A glutamine on a helix of the Helicobacter sulfurtransferase-like selenium metabolism protein YedF marks the site on our target. Beside it lie a short strand and a loop, which offer both backbone groups and nonpolar side chains.

Target sequence: MEKILLLKSDGIGESGELGRKLMLNFLGTLLTMESIPKEMYLLNRAVLLATIDIEGIEVLKRLEEKGVKIYSCQTCLGYFKVLEKLQVGSVGNMQDTASALLGSNYSVIAI

The starting design is a 68-residue minibinder: GIEGLTKAELRRRMAELEPIIDALFDEVARLEKEGWFEDKILKEIGAINNKLNPLMNLYVRLMRKANQ

A model of the two together, with the target as the first chain:
Amino acid sequence: MEKILLLKSDGIGESGELGRKLMLNFLGTLLTMESIPKEMYLLNRAVLLATIDIEGIEVLKRLEEKGVKIYSCQTCLGYFKVLEKLQVGSVGNMQDTASALLGSNYSVIAI
Amino acid sequence: GIEGLTKAELRRRMAELEPIIDALFDEVARLEKEGWFEDKILKEIGAINNKLNPLMNLYVRLMRKANQ
Repeated sequence: MEKILLLKSDGIGESGELGRKLMLNFLGTLLTMESIPKEMYLLNRAVLLATIDIEGIEVLKRLEEKGVKIYSCQTCLGYFKVLEKLQVGSVGNMQDTASALLGSNYSVIAI
Repeated sequence: GIEGLTKAELRRRMAELEPIIDALFDEVARLEKEGWFEDKILKEIGAINNKLNPLMNLYVRLMRKANQ
């Protein structure tokens, strides 16, 4: 079954120093896994991992190189005013995100 | 295509897109305040969001090419 990873923020659990370290460690650990998500959807503060977080950008680029399709929330990029800084992945929208999450062939992991 | 454009031409096209993208986001915000629970308003917002997506992706392509 194909897997989709939904990131709800820039950290696992609460944002802040520990949450961010956990997120980066998790994403980095995915690089060592045989099975990785087909797609990643970045919502809310998670778009900062693809735009301004230097370590986030690095790990996401490596995931993209492994074939992961990474989509940053359109509304969120506008809200945070970071569109010009989107260095990995493409701009997704809520229609496409909802369609992917509701798809019958996907297992969704939300963190 | 954008392959033959200079960095200056790429940045000029980005600057042209910025106010268009901003205006579309402003219109979504305006419609949300009018009553985004209404079917007519939701359809209008959806149509605007469908216009935003390709423009924002074009902006990103231009930006990455300009930064190469």

All structures here are predicted, and every effect on binding is judged from those models rather than measured.

That glutamine, target Gln74, meets the binder's second helix, hydrogen-bonding with Asn53 and the backbone of Asn49. Binder Asn53 and Asn57 bond to the backbone of target Val91. Further along, binder Met56, Tyr59, Val60, Met63 and Arg64 cover the stretch from target Leu83 to Val91, while Phe25 reaches from the first helix to target Gly78. Each mutant is built on, and compared with, the best design so far, called the parent.

Mutant N49Y has greatly diminished predicted binding. In the parent, binder Asn49 bonds to target Gln74 through its backbone. Tyrosine has the same backbone, yet the mutant cannot be placed reliably on the target, suggesting that the ring does not fit.

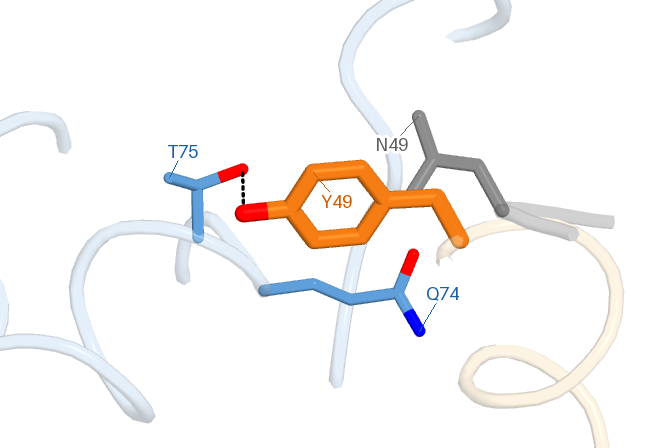
N49Y, with the old side chain in gray, the new one in orange, and target Gln74 and Thr75 in blue. Each close-up shows one of several predicted models, with close polar atoms joined by dashes; the text counts only contacts that most of the models share.

With N53W, modelled binding comes out about equal to the parent's. The tryptophan loses the hydrogen bond to target Gln74 but keeps one to the Val91 backbone and lies against Val91, Gly92 and Asn93. Binder Met56 also reaches target Leu77. The added packing may offset the lost bond, and the parent stays.

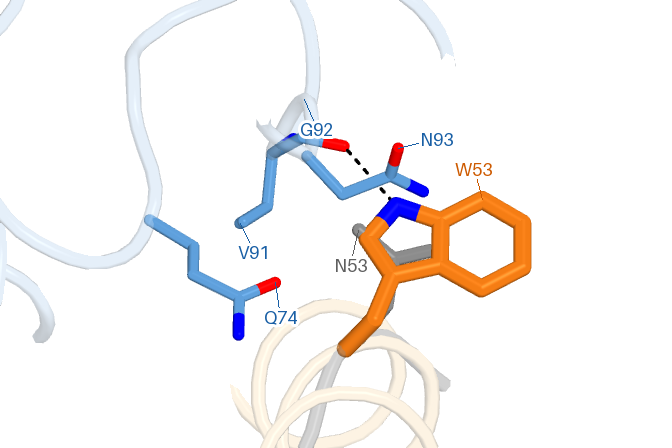
N53W beside target Gln74, Val91, Gly92 and Asn93.

Variant M63R shows essentially no shift in computed affinity and is set aside. Like methionine, the arginine rests on target Glu84, and it adds a bond to that residue's backbone. Binder Asn53 and Met56 gain contacts too, but Arg64 loses its bond to the target Leu86 backbone, so the effects may cancel.

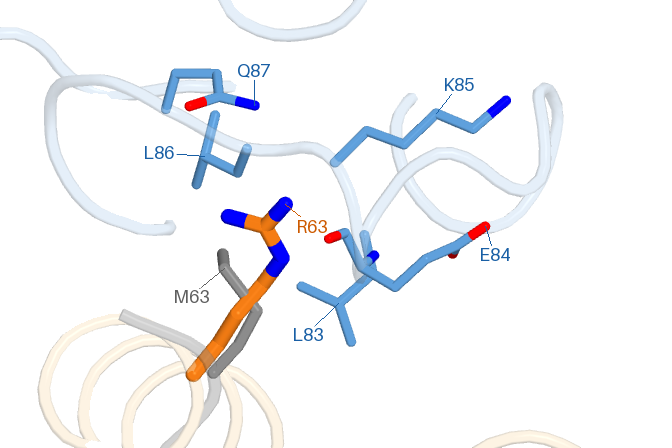
M63R with target residues Leu83 through Gln87.

The Y59H variant is predicted to bind about as well as the parent. Histidine sits against target Leu83 and Glu84 just as tyrosine does, so a smaller ring seems sufficient. Tyrosine is retained.

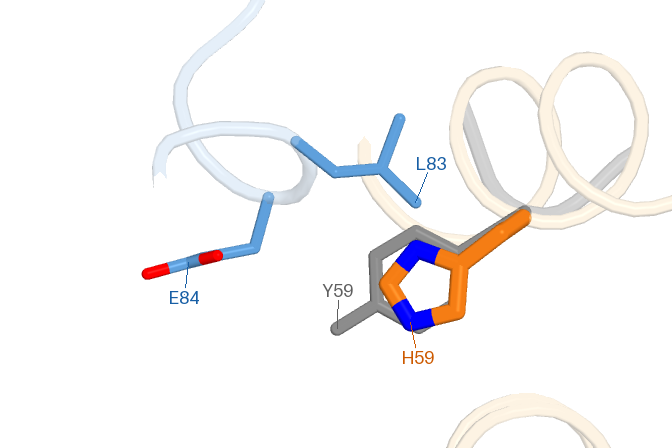
Y59H next to target Leu83 and Glu84.

Here F37Y is examined. Predicted binding is enhanced, and this mutant becomes the parent. Position 37 lies in a binder loop, where neither ring makes lasting contact with the target, so the contacts do not explain the gain.

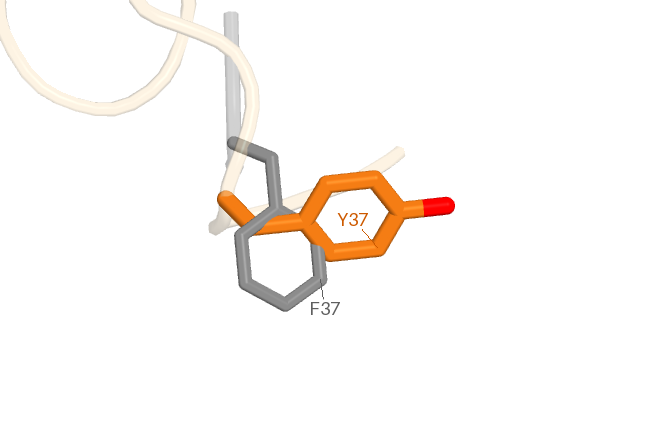
F37Y, with no target residue near enough to draw.

Mutant N57D has sharply diminished binding in the prediction. Binder Asn57 touches target Val91 and bonds to its backbone, whereas aspartate yields no trustworthy complex. An amide can donate a hydrogen bond and a charged carboxylate cannot, so aspartate probably faces a backbone carbonyl it cannot satisfy.

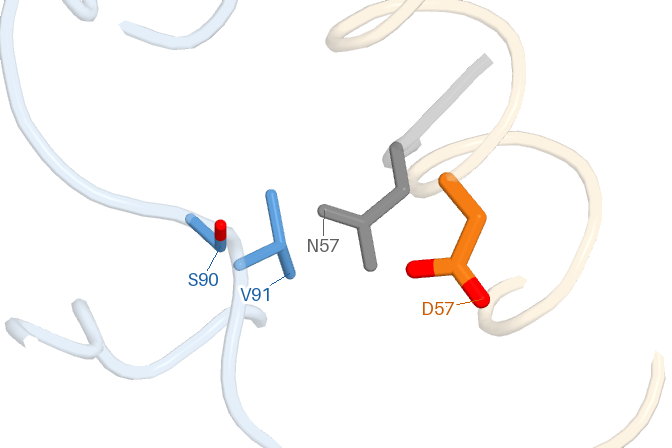
N57D alongside target Ser90 and Val91.

With M56R, computed binding comes out far weaker than the parent's. Binder Met56 nestles among target Gln74, Leu83 and Val91, while the mutant finds no dependable placement. Burying a charge in this largely nonpolar patch is the likely cost.

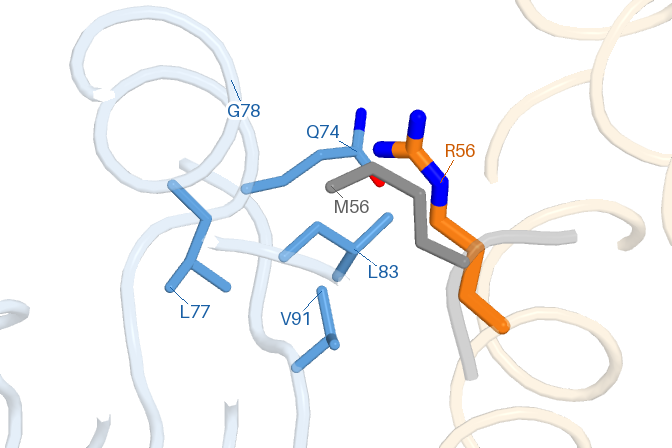
M56R among target Gln74, Leu77, Gly78, Leu83 and Val91.

Variant G46Q brings a gain in predicted affinity and joins F37Y in the parent. Neither residue at binder position 46 steadily touches the target, although binder Met63 now meets target Leu86. Glutamine favors helices more than glycine does, so it may steady the second helix.

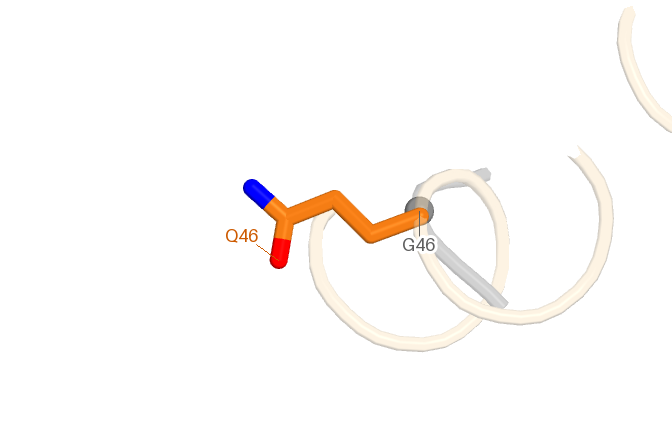
G46Q, with no target residue within drawing distance.

The N53I variant is expected to bind worse. Isoleucine lies against target Gln74, Val91, Gly92 and Asn93 but gives up asparagine's hydrogen bonds. Binder Asn49 also trades its backbone bond to Gln74 for simple contact. A new bond from binder Asn50 to target Asn93 apparently cannot compensate.

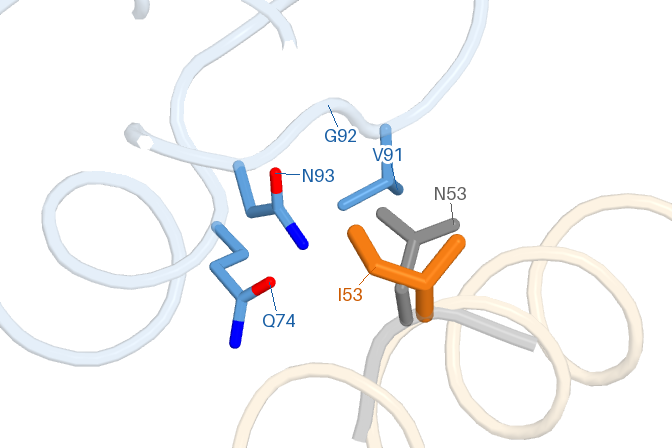
N53I with target Gln74, Val91, Gly92 and Asn93.

Here the change is N53T. Modelled binding is enhanced, and it is carried forward. Threonine keeps a hydrogen bond to target Gln74 and exchanges the Val91 backbone for Asn93, to which binder Asn50 now bonds as well. Asparagine, tryptophan and threonine all form hydrogen bonds here while isoleucine does not, which suggests that this ability matters more than size.

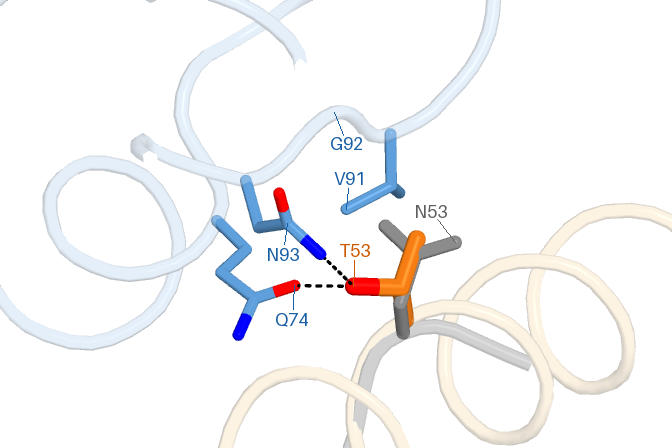
N53T facing target Gln74, Val91, Gly92 and Asn93.

Mutant N49F has severely diminished predicted binding. By now binder Asn49 bonds to target Gln74 through both side chain and backbone, and phenylalanine leaves the complex uncertain. As with tyrosine, a rigid ring seems too bulky here.

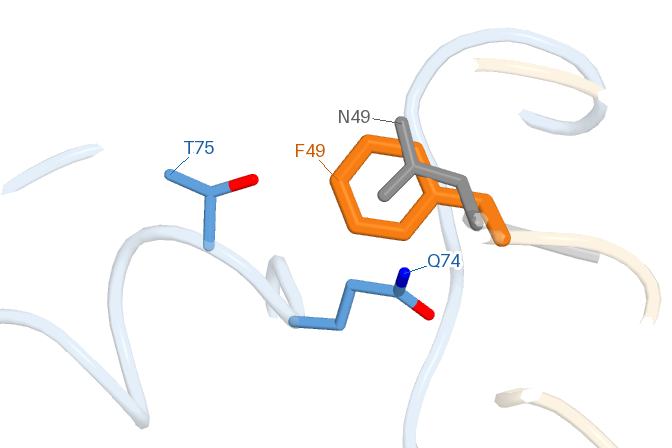
N49F, laid onto the parent's pose, near target Gln74 and Thr75.

With M63R, tried again on the current parent, predicted binding comes out weaker. Arginine again adds a bond to the target Glu84 backbone, but now binder Val60 loses contact with target Leu83, and binder Arg64 with target Gln87. Those losses may explain why a once neutral change is costly in this background.

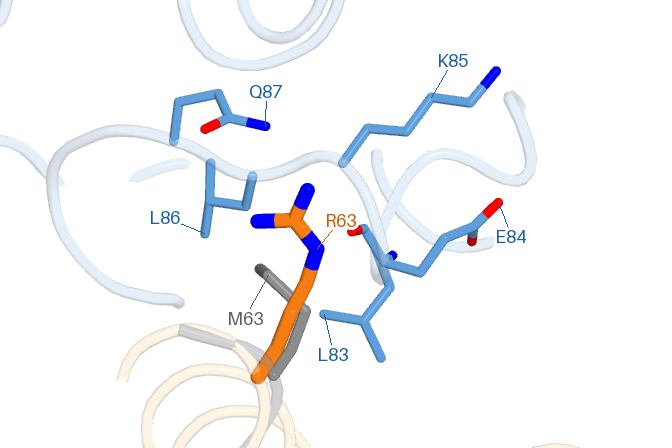
M63R beside the target stretch from Leu83 to Gln87.

Variant Y59W shows a large loss in computed affinity. Tryptophan still contacts target Leu83 and Glu84, but binder Phe25 comes away from target Gly78. Since tyrosine and histidine both serve, the larger ring may be shifting how the binder sits.

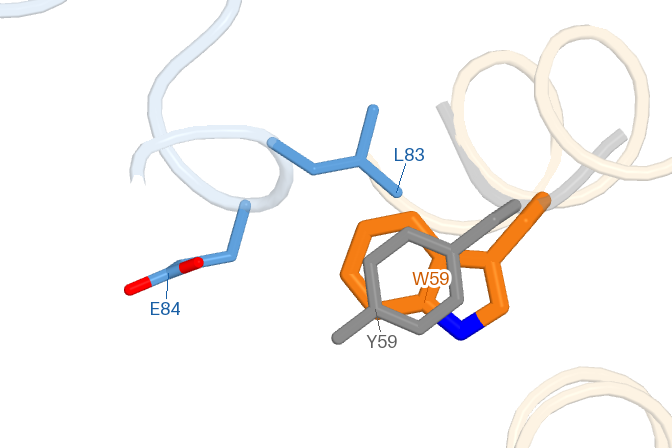
Y59W with target Leu83 and Glu84.

The N50G variant is modelled to bind about as well as the parent, and is not kept. Binder Asn50 bonds to target Asn93 and Gln95, whereas glycine only grazes Asn93. These bonds seem to add little, perhaps because water can replace them.

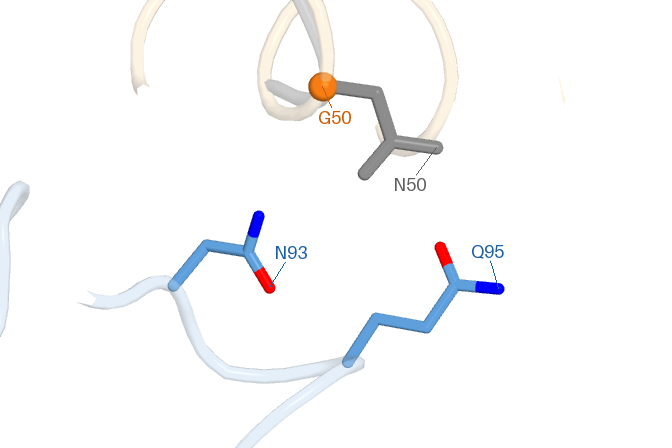
N50G near target Asn93 and Gln95.

Here F25D is examined. Predicted binding is diminished. Binder Phe25 rests on target Gly78, whose lack of a side chain lets a ring approach the helix closely. Aspartate makes no stable contact, probably being too short and polar to cover that surface.

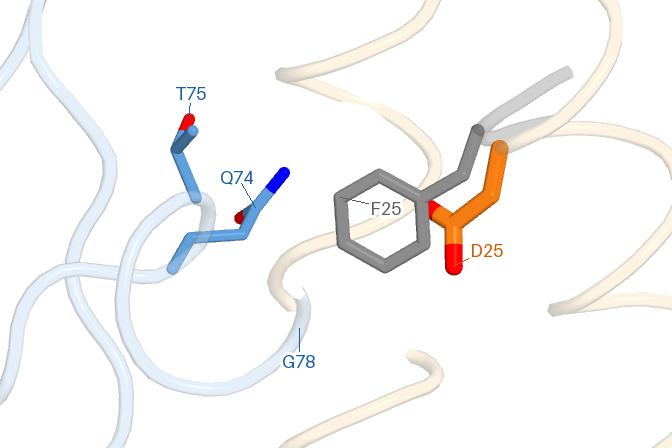
F25D opposite target Gln74, Thr75 and Gly78.

Mutant N49Q leaves predicted binding roughly preserved, and the parent stands. The glutamine keeps the backbone bond to target Gln74 but loses the side-chain bond. That bond therefore looks dispensable, pointing to bulk or lost polarity as the trouble with rings here.

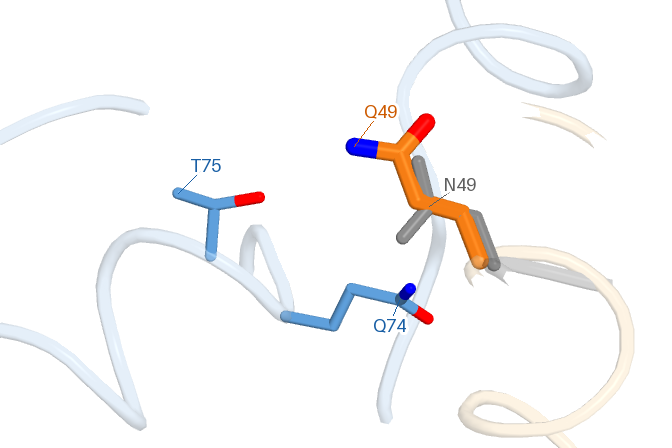
N49Q beside target Gln74 and Thr75.

The best design overall is F37Y/G46Q/N53T, predicted to bind far better than the start and with a confidently modelled interface: GIEGLTKAELRRRMAELEPIIDALFDEVARLEKEGWYEDKILKEIQAINNKLTPLMNLYVRLMRKANQ

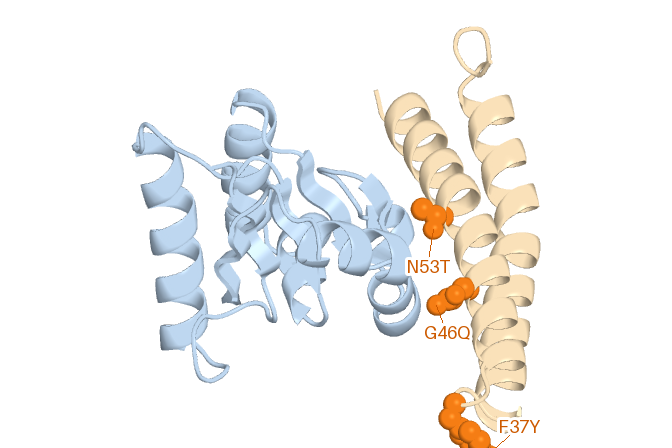
The final complex, with the target pale blue, the binder pale orange and the side chains changed by F37Y/G46Q/N53T as orange spheres.

For this target, the predictions favor a helix that presents neutral polar groups to Gln74 and the strand around Val91. On the binder, that means an amide at 49, a hydrogen-bonding residue at 53, with threonine the best tried, and asparagine at 57. They favor packing from methionine at 56, a ring no larger than tyrosine at 59, and phenylalanine at 25, with methionine the safer choice at 63. Binder Val60 and Arg64 also contact the target but remain untested, while position 50 tolerates losing its side chain. Away from the interface, binder Tyr37 and Gln46 are worth keeping. The models argue against aromatic rings at 49, isoleucine at 53, tryptophan at 59, arginine at 56, and aspartate at 25 or 57.